# Designing a nanobody against a bacterial cupin domain-containing protein

The target was a bacterial cupin domain-containing protein: MNTANLKDMVKGWFVGGFTPTAFSTQACEVAVKPYQAGDAEAAHYHKIATEVTLVLSGEVEMCGKTWGAGEIIVLEPGDITSFKALSDAVTVVVKVPGALNDKYLVEA

The starting nanobody, numbered sequentially along its chain, was: QVQLQESGGGLVQAGGSLRLSCAVSGISVSLLNVYWYRQAPGKQRELVAIIKRDGKTYYADSAKGRFTISRDNTKNTVYLQMDNLKPEDTAVYYCNAVSLYGEYWGQGTQVTVSS

The two are predicted to dock like this:
Amino acid sequence: MNTANLKDMVKGWFVGGFTPTAFSTQACEVAVKPYQAGDAEAAHYHKIATEVTLVLSGEVEMCGKTWGAGEIIVLEPGDITSFKALSDAVTVVVKVPGALNDKYLVEA
Amino acid sequence: QVQLQESGGGLVQAGGSLRLSCAVSGISVSLLNVYWYRQAPGKQRELVAIIKRDGKTYYADSAKGRFTISRDNTKNTVYLQMDNLKPEDTAVYYCNAVSLYGEYWGQGTQVTVSS
């Protein structure tokens, strides 16, 4: 049995091929991400991974729409999204496969 | 074997147009997400446009309203139509394609826009 604590992870990422991690794998990446209202992430895309985001609590803006608790957004490779927390929020993010260096920022 | 071959670059005056081609061999273009990038001397490579397998497109802000990405499945080719060209569009333009089996790059084509 191995254990870890989410507070020791970088930006909520706790499964994947990065360090630190609770479980090292390239099969997927998993995060639980808390946000404060007004937090934002720049527009980006992936070339390899599908990114599945569950809004666990609160409200967020992604892909030009507002999403609330229980809603799931699936972004395929080549899909562009930004992110903005409209309230305090928590998301769960799963990326399949777990491709390191697969996040590409859209400039301007 | 999968290969990408860019063509259609050259010298053009500001306000002019060019059509870049990315000819694909070894795989159907319908199985690819295709990205156009450009890199000016001394600058980082930047995204210009995307066409996904399902036909959805994206344009960087620098390209919106001036550039159009398209795909012709019968010619197995992706195009970048570039209109109203500006000197700041001067760069080497690269096509990049991603499938379930790999990532592929062309050699690049030079676009030079004179004032």

All the structures and effects that follow were computed, not measured.

## 1. Y35E

Once Y35E was introduced in CDR1, the predicted interaction with the target weakened sharply. The tyrosine had rested against the target's Y45 and K47. You might expect a glutamate to welcome a nearby lysine, but the model could no longer place the binder reliably. Presumably the charge could not make up for the lost ring.

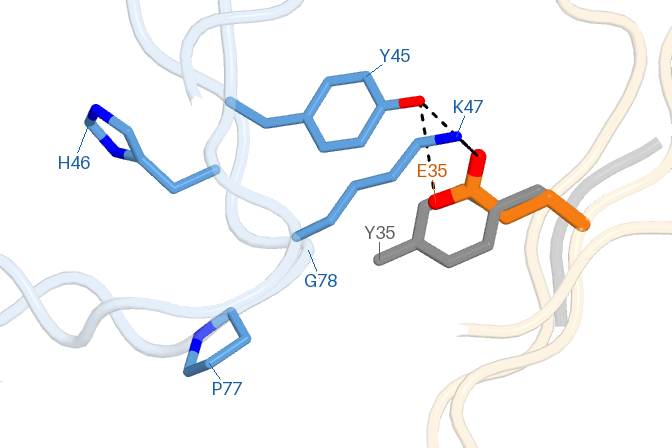
Y35E near the target's Y45, H46 and K47, with the old side chain gray, the new one orange and target residues blue. Dashes in these pictures mark polar contacts in a single prediction; some don't hold up in repeat predictions, and the text doesn't count them.

## 2. I50H

With I50H in CDR2, the binder was predicted to hold the target far less firmly. The isoleucine had touched the target's Y45 and I80, both good partners for a hydrocarbon side chain. Histidine gave no dependable complex, perhaps because a flat, polar ring fitted that spot poorly.

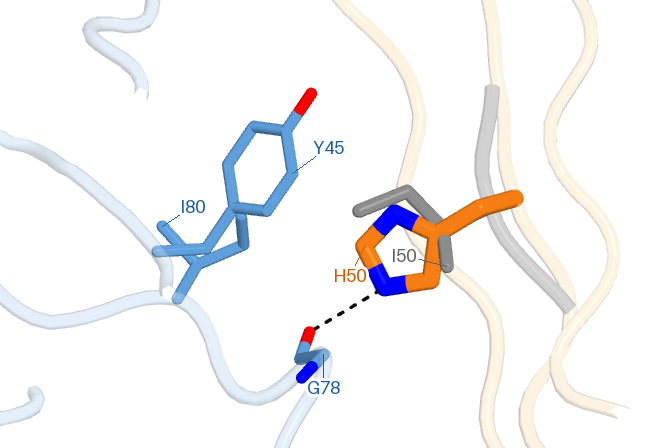
I50H beside the target's Y45, G78 and I80.

## 3. Y35P/E103T

We set Y35P/E103T against the parent sequence, still the starting nanobody, and its predicted binding was far inferior. Proline removed the ring that met the target's Y45 and K47, while threonine in CDR3 removed a salt bridge to that same lysine. Proline can also disrupt a β-strand. With no trustworthy structure, we could not divide the blame.

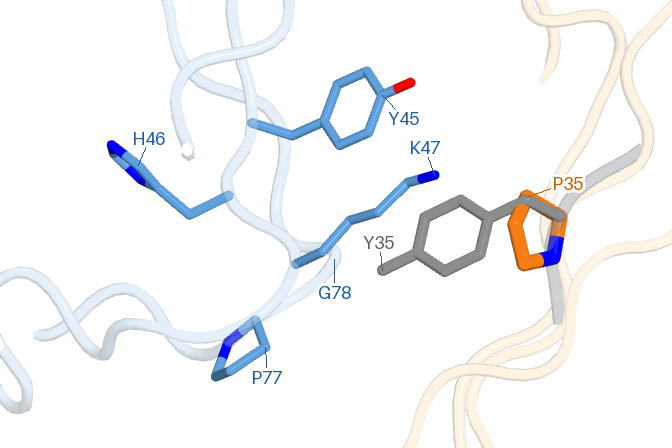
Y35P laid onto the parent's pose, near the target's Y45, H46 and K47.

## 4. Y35W/Y58N/E103I

Y35W/Y58N/E103I probably impaired binding, according to the prediction. Tryptophan still lay against the target's Y45 and K47. In CDR2, the new asparagine kept the tyrosine's contact with target I80, gave up V106 and hydrogen-bonded to the backbone of G78. Isoleucine at 103 lost the salt bridge to target K47 and only grazed I48.

Elsewhere, the binder's L47 reached target V106 and its I50 reached G78, but its N33 lost a hydrogen bond to the backbone of target P77. The lost polar contacts may have outweighed the gains, though no substitution was isolated.

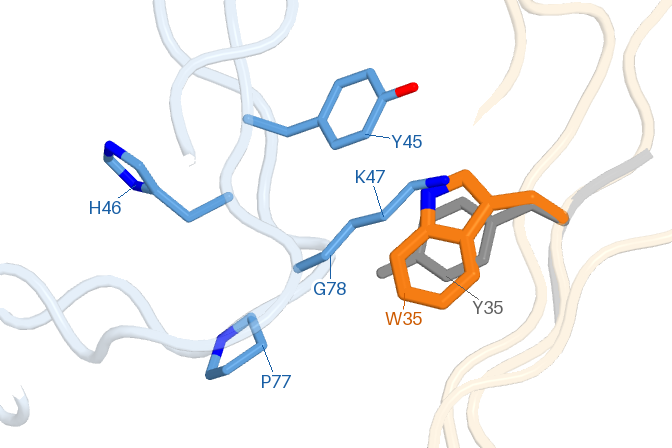
Y35W among the target's Y45, H46, K47, P77 and G78.

## 5. E103W

Once E103W was in place, the modelled interaction became much weaker. Here we had the CDR3 glutamate changed on its own. Tryptophan could not replace its salt bridge to the target's K47, and no clear binding arrangement emerged. That suggested the charge pair mattered, although the added bulk could also have hurt.

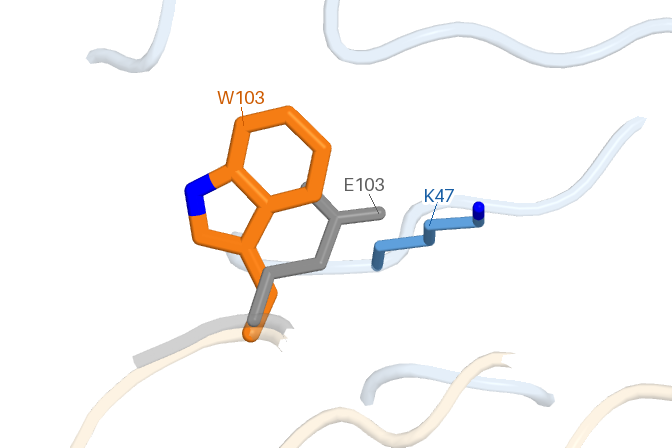
E103W laid onto the parent's pose, beside the target's K47.

## 6. I50K/K52Y/E103D

With I50K/K52Y/E103D, the binder's predicted grip was far looser, and its position became uncertain. The first substitution put a charge where isoleucine had met the target's Y45 and I80. The second removed the CDR2 lysine that paired with target E76 and D79 and touched G78. The third kept an acid for target K47 but shortened its reach. Any of them could have been costly.

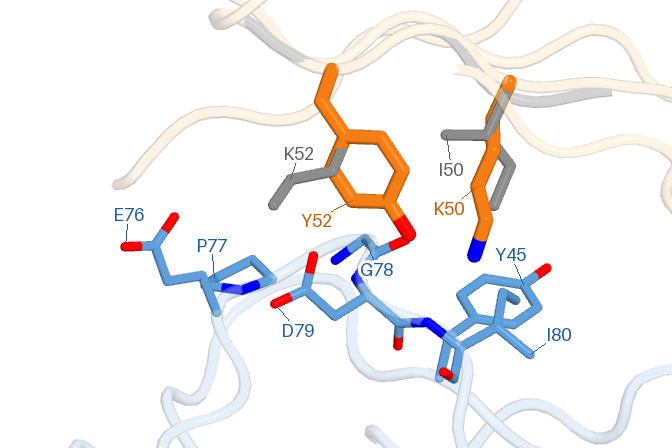
K52Y and I50K laid onto the parent's pose, near the target's Y45, E76, D79 and I80.

## 7. K52Y/Y58W/N96Y

Set against the parent sequence, K52Y/Y58W/N96Y was far inferior in computed binding. It removed the salt bridges to the target's E76 and D79, enlarged the ring over I80 and V106, and replaced a CDR3 asparagine that hydrogen-bonded to target K47. The model settled on no convincing complex, plausibly because large aromatics had displaced specific polar partners.

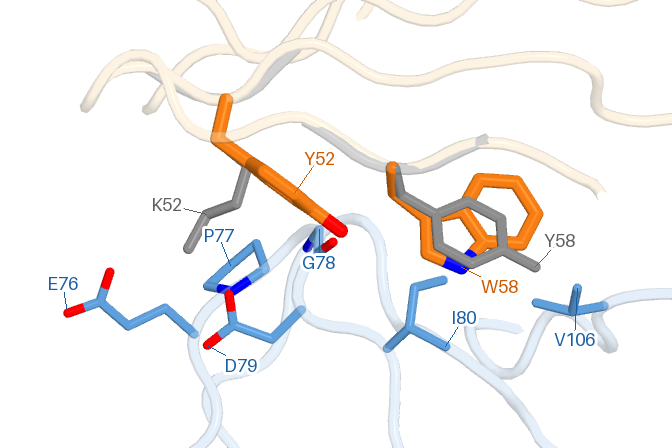
K52Y and Y58W laid onto the parent's pose, near the target's E76, D79, I80 and V106.

## 8. Y58L

Y58L probably made no real difference to predicted binding, so we kept the parent sequence. The tyrosine had covered the target's I80 and V106, whereas leucine lay against D79 and I80. Contact with target G78 passed from the binder's K52 to its I50. Apparently position 58 did not need an aromatic ring.

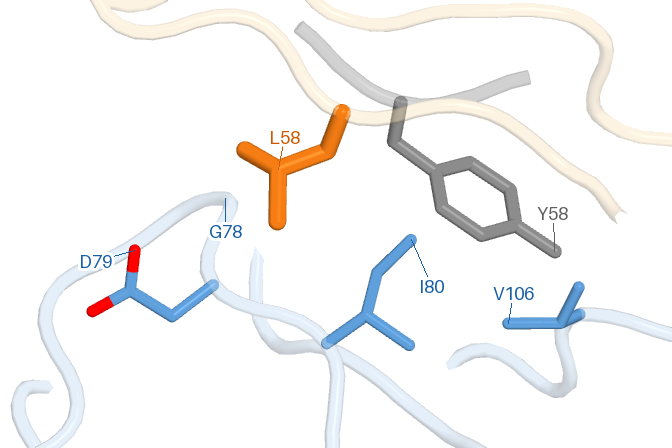
Y58L beside the target's G78, D79, I80 and V106.

## 9. N33G/Y35F/V98N

Once N33G/Y35F/V98N was introduced, the computed interaction fell off steeply, leaving no reliable placement. Glycine in CDR1 removed the side chain that had hydrogen-bonded to the backbone of target P77. Phenylalanine kept a ring for the target's Y45 and K47 but lacked the hydroxyl. In CDR3, a polar asparagine replaced the valine against target K47. We could not tell which change mattered most.

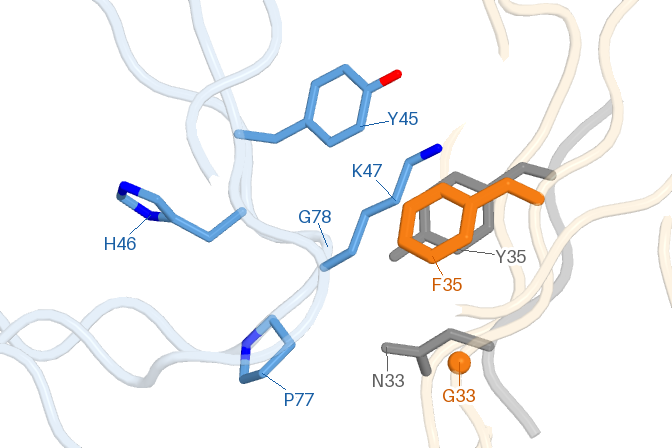
Y35F and N33G near the target's Y45, K47 and P77.

## 10. K52H/Y58I

With K52H/Y58I, the binder was expected to hold the target much less firmly, and the model could not position it with confidence. Histidine is shorter than lysine and mostly uncharged, so it was a poor stand-in opposite the target's E76 and D79. Since leucine had been tolerated at 58, position 52 was the likelier cause, but isoleucine branches differently and might also have sat badly against target I80.

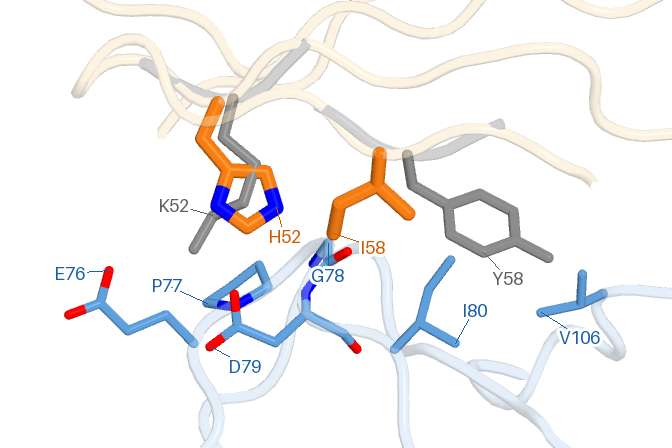
K52H and Y58I near the target's E76, D79, I80 and V106.

## 11. Y58W/V98I

When we compared Y58W/V98I with the parent sequence, its predicted binding was inferior. Tryptophan retained the tyrosine's contacts with target I80 and V106. Isoleucine kept the valine's contact with target K47 and added I48, while the binder's K52 lost touch with target G78. The contacts did not clearly explain the decline, but notice that larger side chains bought no advantage.

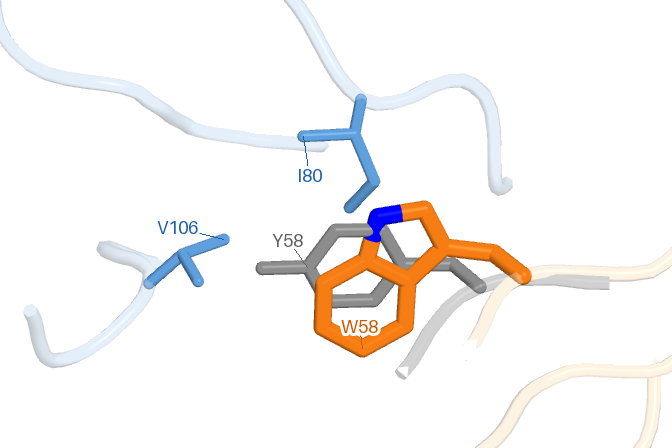
Y58W beside the target's I80 and V106.

## 12. T57L

T57L in CDR2 probably left binding about where it was in the model. Neither threonine nor leucine made a lasting contact with the target, which fitted that result. The starting nanobody remained the parent sequence.

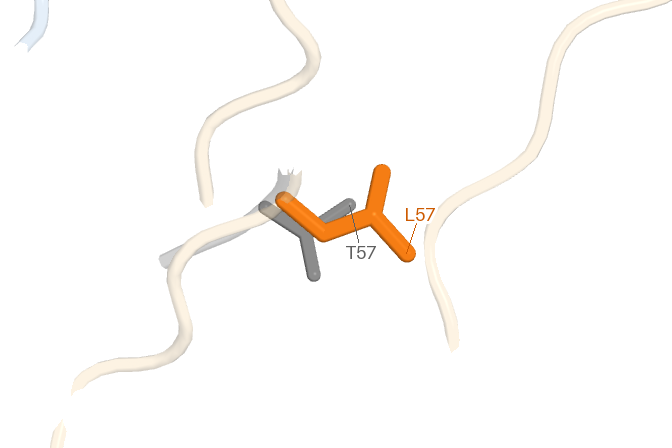
T57L, with no target residue close enough to be drawn.

## 13. Y58R/L100Q

Once Y58R/L100Q was introduced, the predicted interaction strengthened, and this design became the parent sequence. Arginine kept the tyrosine's contact with target I80, let go of V106 and formed a salt bridge with D79. The binder's I50 also picked up target G78. Position 100, in CDR3, had no consistent contact before or after. The new charge pair was the natural explanation, though we could not exclude a contribution from the glutamine.

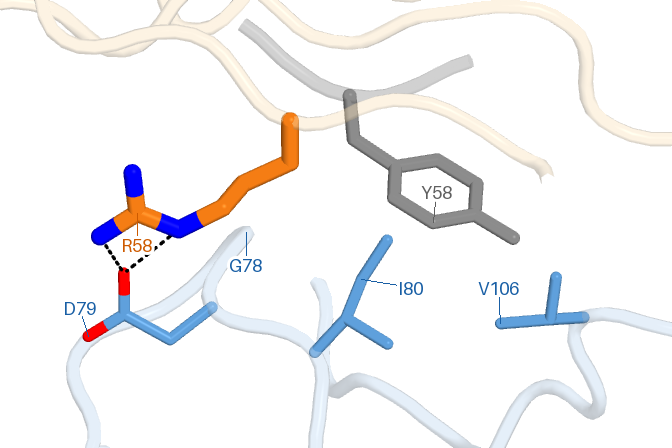
Y58R beside the target's G78, D79, I80 and V106.

## 14. R58N

With R58N, the binder was predicted to hold the target more firmly still. Asparagine gave up the salt bridge to target D79, stayed against I80 and hydrogen-bonded to the backbone of G78. A short amide has less flexibility to lose than arginine, which may have made its bond the better bargain.

We had seen this asparagine in design 4, where its companion substitutions may have masked its value. It now joined Q100 in the parent sequence.

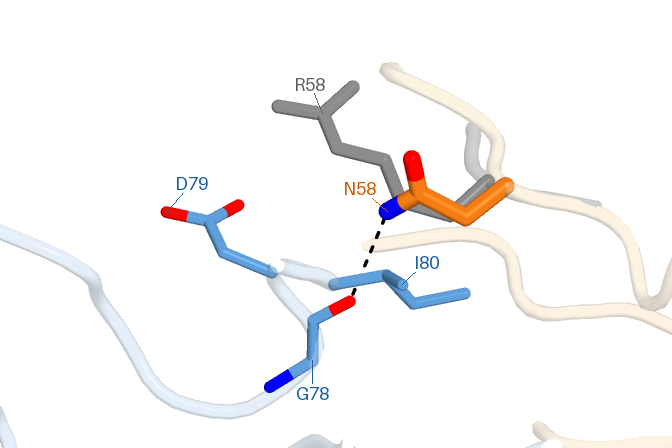
R58N beside the target's G78, D79 and I80.

## 15. L32Y/Y59F/V98A

We set L32Y/Y59F/V98A against that new parent sequence, and its computed binding was superior. Position 32 in CDR1 made no persistent contact with either side chain, and position 59 in CDR2 only brushed target I80, before and after. Alanine still touched target K47, as valine had, while the binder's K52 lost contact with target G78.

A smaller residue at 98 might have left the target's lysine more room, but the contacts offered no clear explanation. All three substitutions were carried forward.

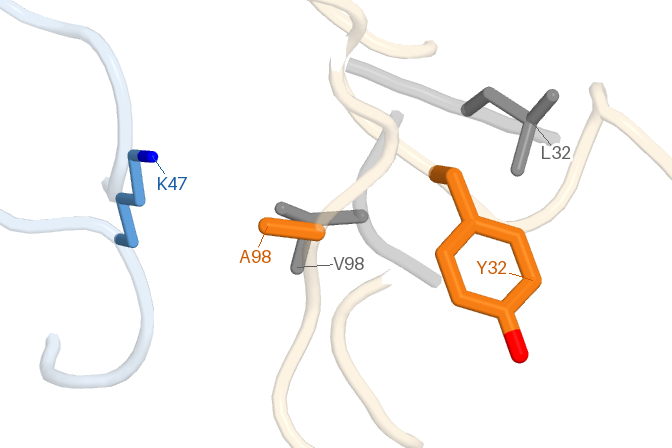
V98A and L32Y, with the target's K47.

## 16. Y35H

Y35H probably impaired binding, as modelled. Histidine kept the tyrosine's contact with target K47 but lost Y45. The binder's framework residue Y37 also stopped packing against target K47, although its K52 regained G78. The smaller ring seemed unable to span both partners, so the tyrosine stayed.

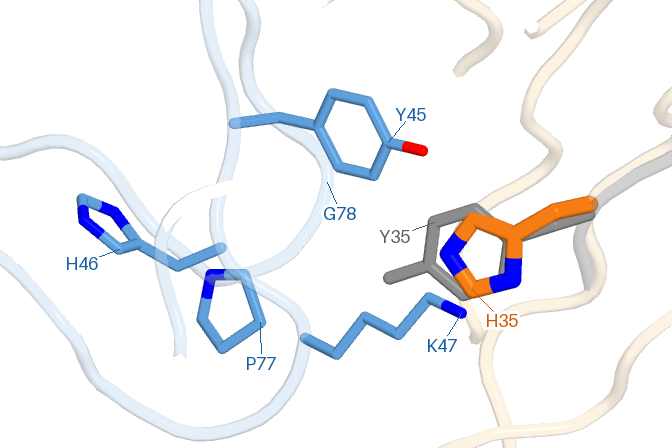
Y35H near the target's Y45, H46 and K47.

## 17. N96Y

Once N96Y was introduced alone, the predicted interaction weakened drastically, and no credible complex remained. The asparagine had hydrogen-bonded to the target's K47. A much larger tyrosine likely broke that bond and crowded the binder residues gathered around the lysine.

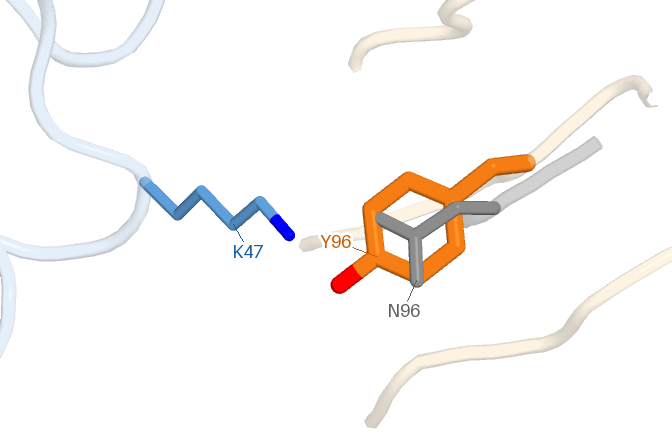
N96Y beside the target's K47.

## 18. Y35I/N58Y/A98I

With Y35I/N58Y/A98I, the binder's modelled hold was far weaker, and its placement was unresolved. This design removed the ring against the target's Y45 and K47, surrendered the asparagine's bond to the backbone of G78, and added bulk beside K47. Each change had an unfavorable precedent, but their shares could not be separated.

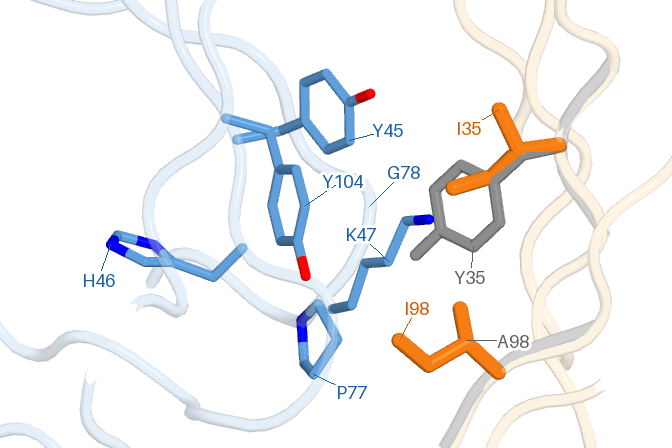
Y35I and A98I laid onto the parent's pose, near the target's Y45, K47 and Y104.

## What this target wants from a binder

The best was design 15, which carried L32Y/Y58N/Y59F/V98A/L100Q and was predicted to bind far better than the starting nanobody, with a confidently modelled interface.

Its sequence was: QVQLQESGGGLVQAGGSLRLSCAVSGISVSLYNVYWYRQAPGKQRELVAIIKRDGKTNFADSAKGRFTISRDNTKNTVYLQMDNLKPEDTAVYYCNAASQYGEYWGQGTQVTVSS

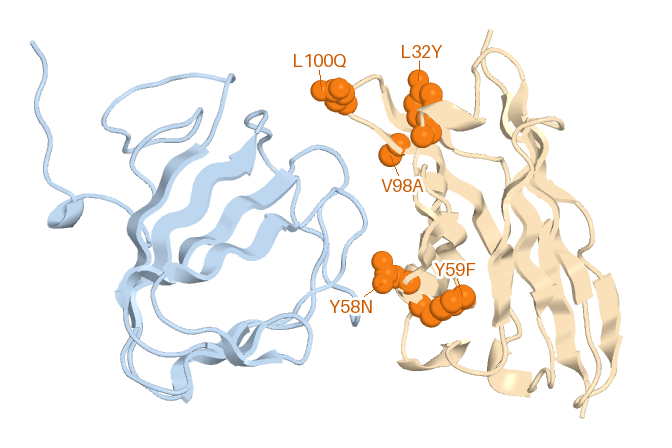
The final complex, with the target pale blue, the binder pale orange and side chains that differ from the start as orange spheres.

So what did the predictions favor? First, they favored surrounding the target's K47. The binder offered it a salt bridge from E103, hydrogen bonds from N96 and Y37, and packing from Y35 and A98. Every design that replaced tyrosine at 35, asparagine at 96 or glutamate at 103 fared worse, though many carried other changes too.

Second, they favored nonpolar cover for the target's Y45 and I80. The binder's I50 touched both, while its framework L47 lay against target Y45 and V106.

Third, they favored polar partners for the target loop from E76 to D79: lysine at binder position 52 for the two acids, and asparagines at 33 and 58 for the backbone of P77 and G78. The evidence was cleanest at 58, since 33 and 52 were changed only in combinations.

Some like charges remained close together, with binder D54 near target E76 and binder E46 and D61 near target E107, but relieving them went untested. The changes to avoid, on these predictions, were polar or charged residues at binder position 50, loss of the charges at 52 and 103, and extra bulk around the target's K47.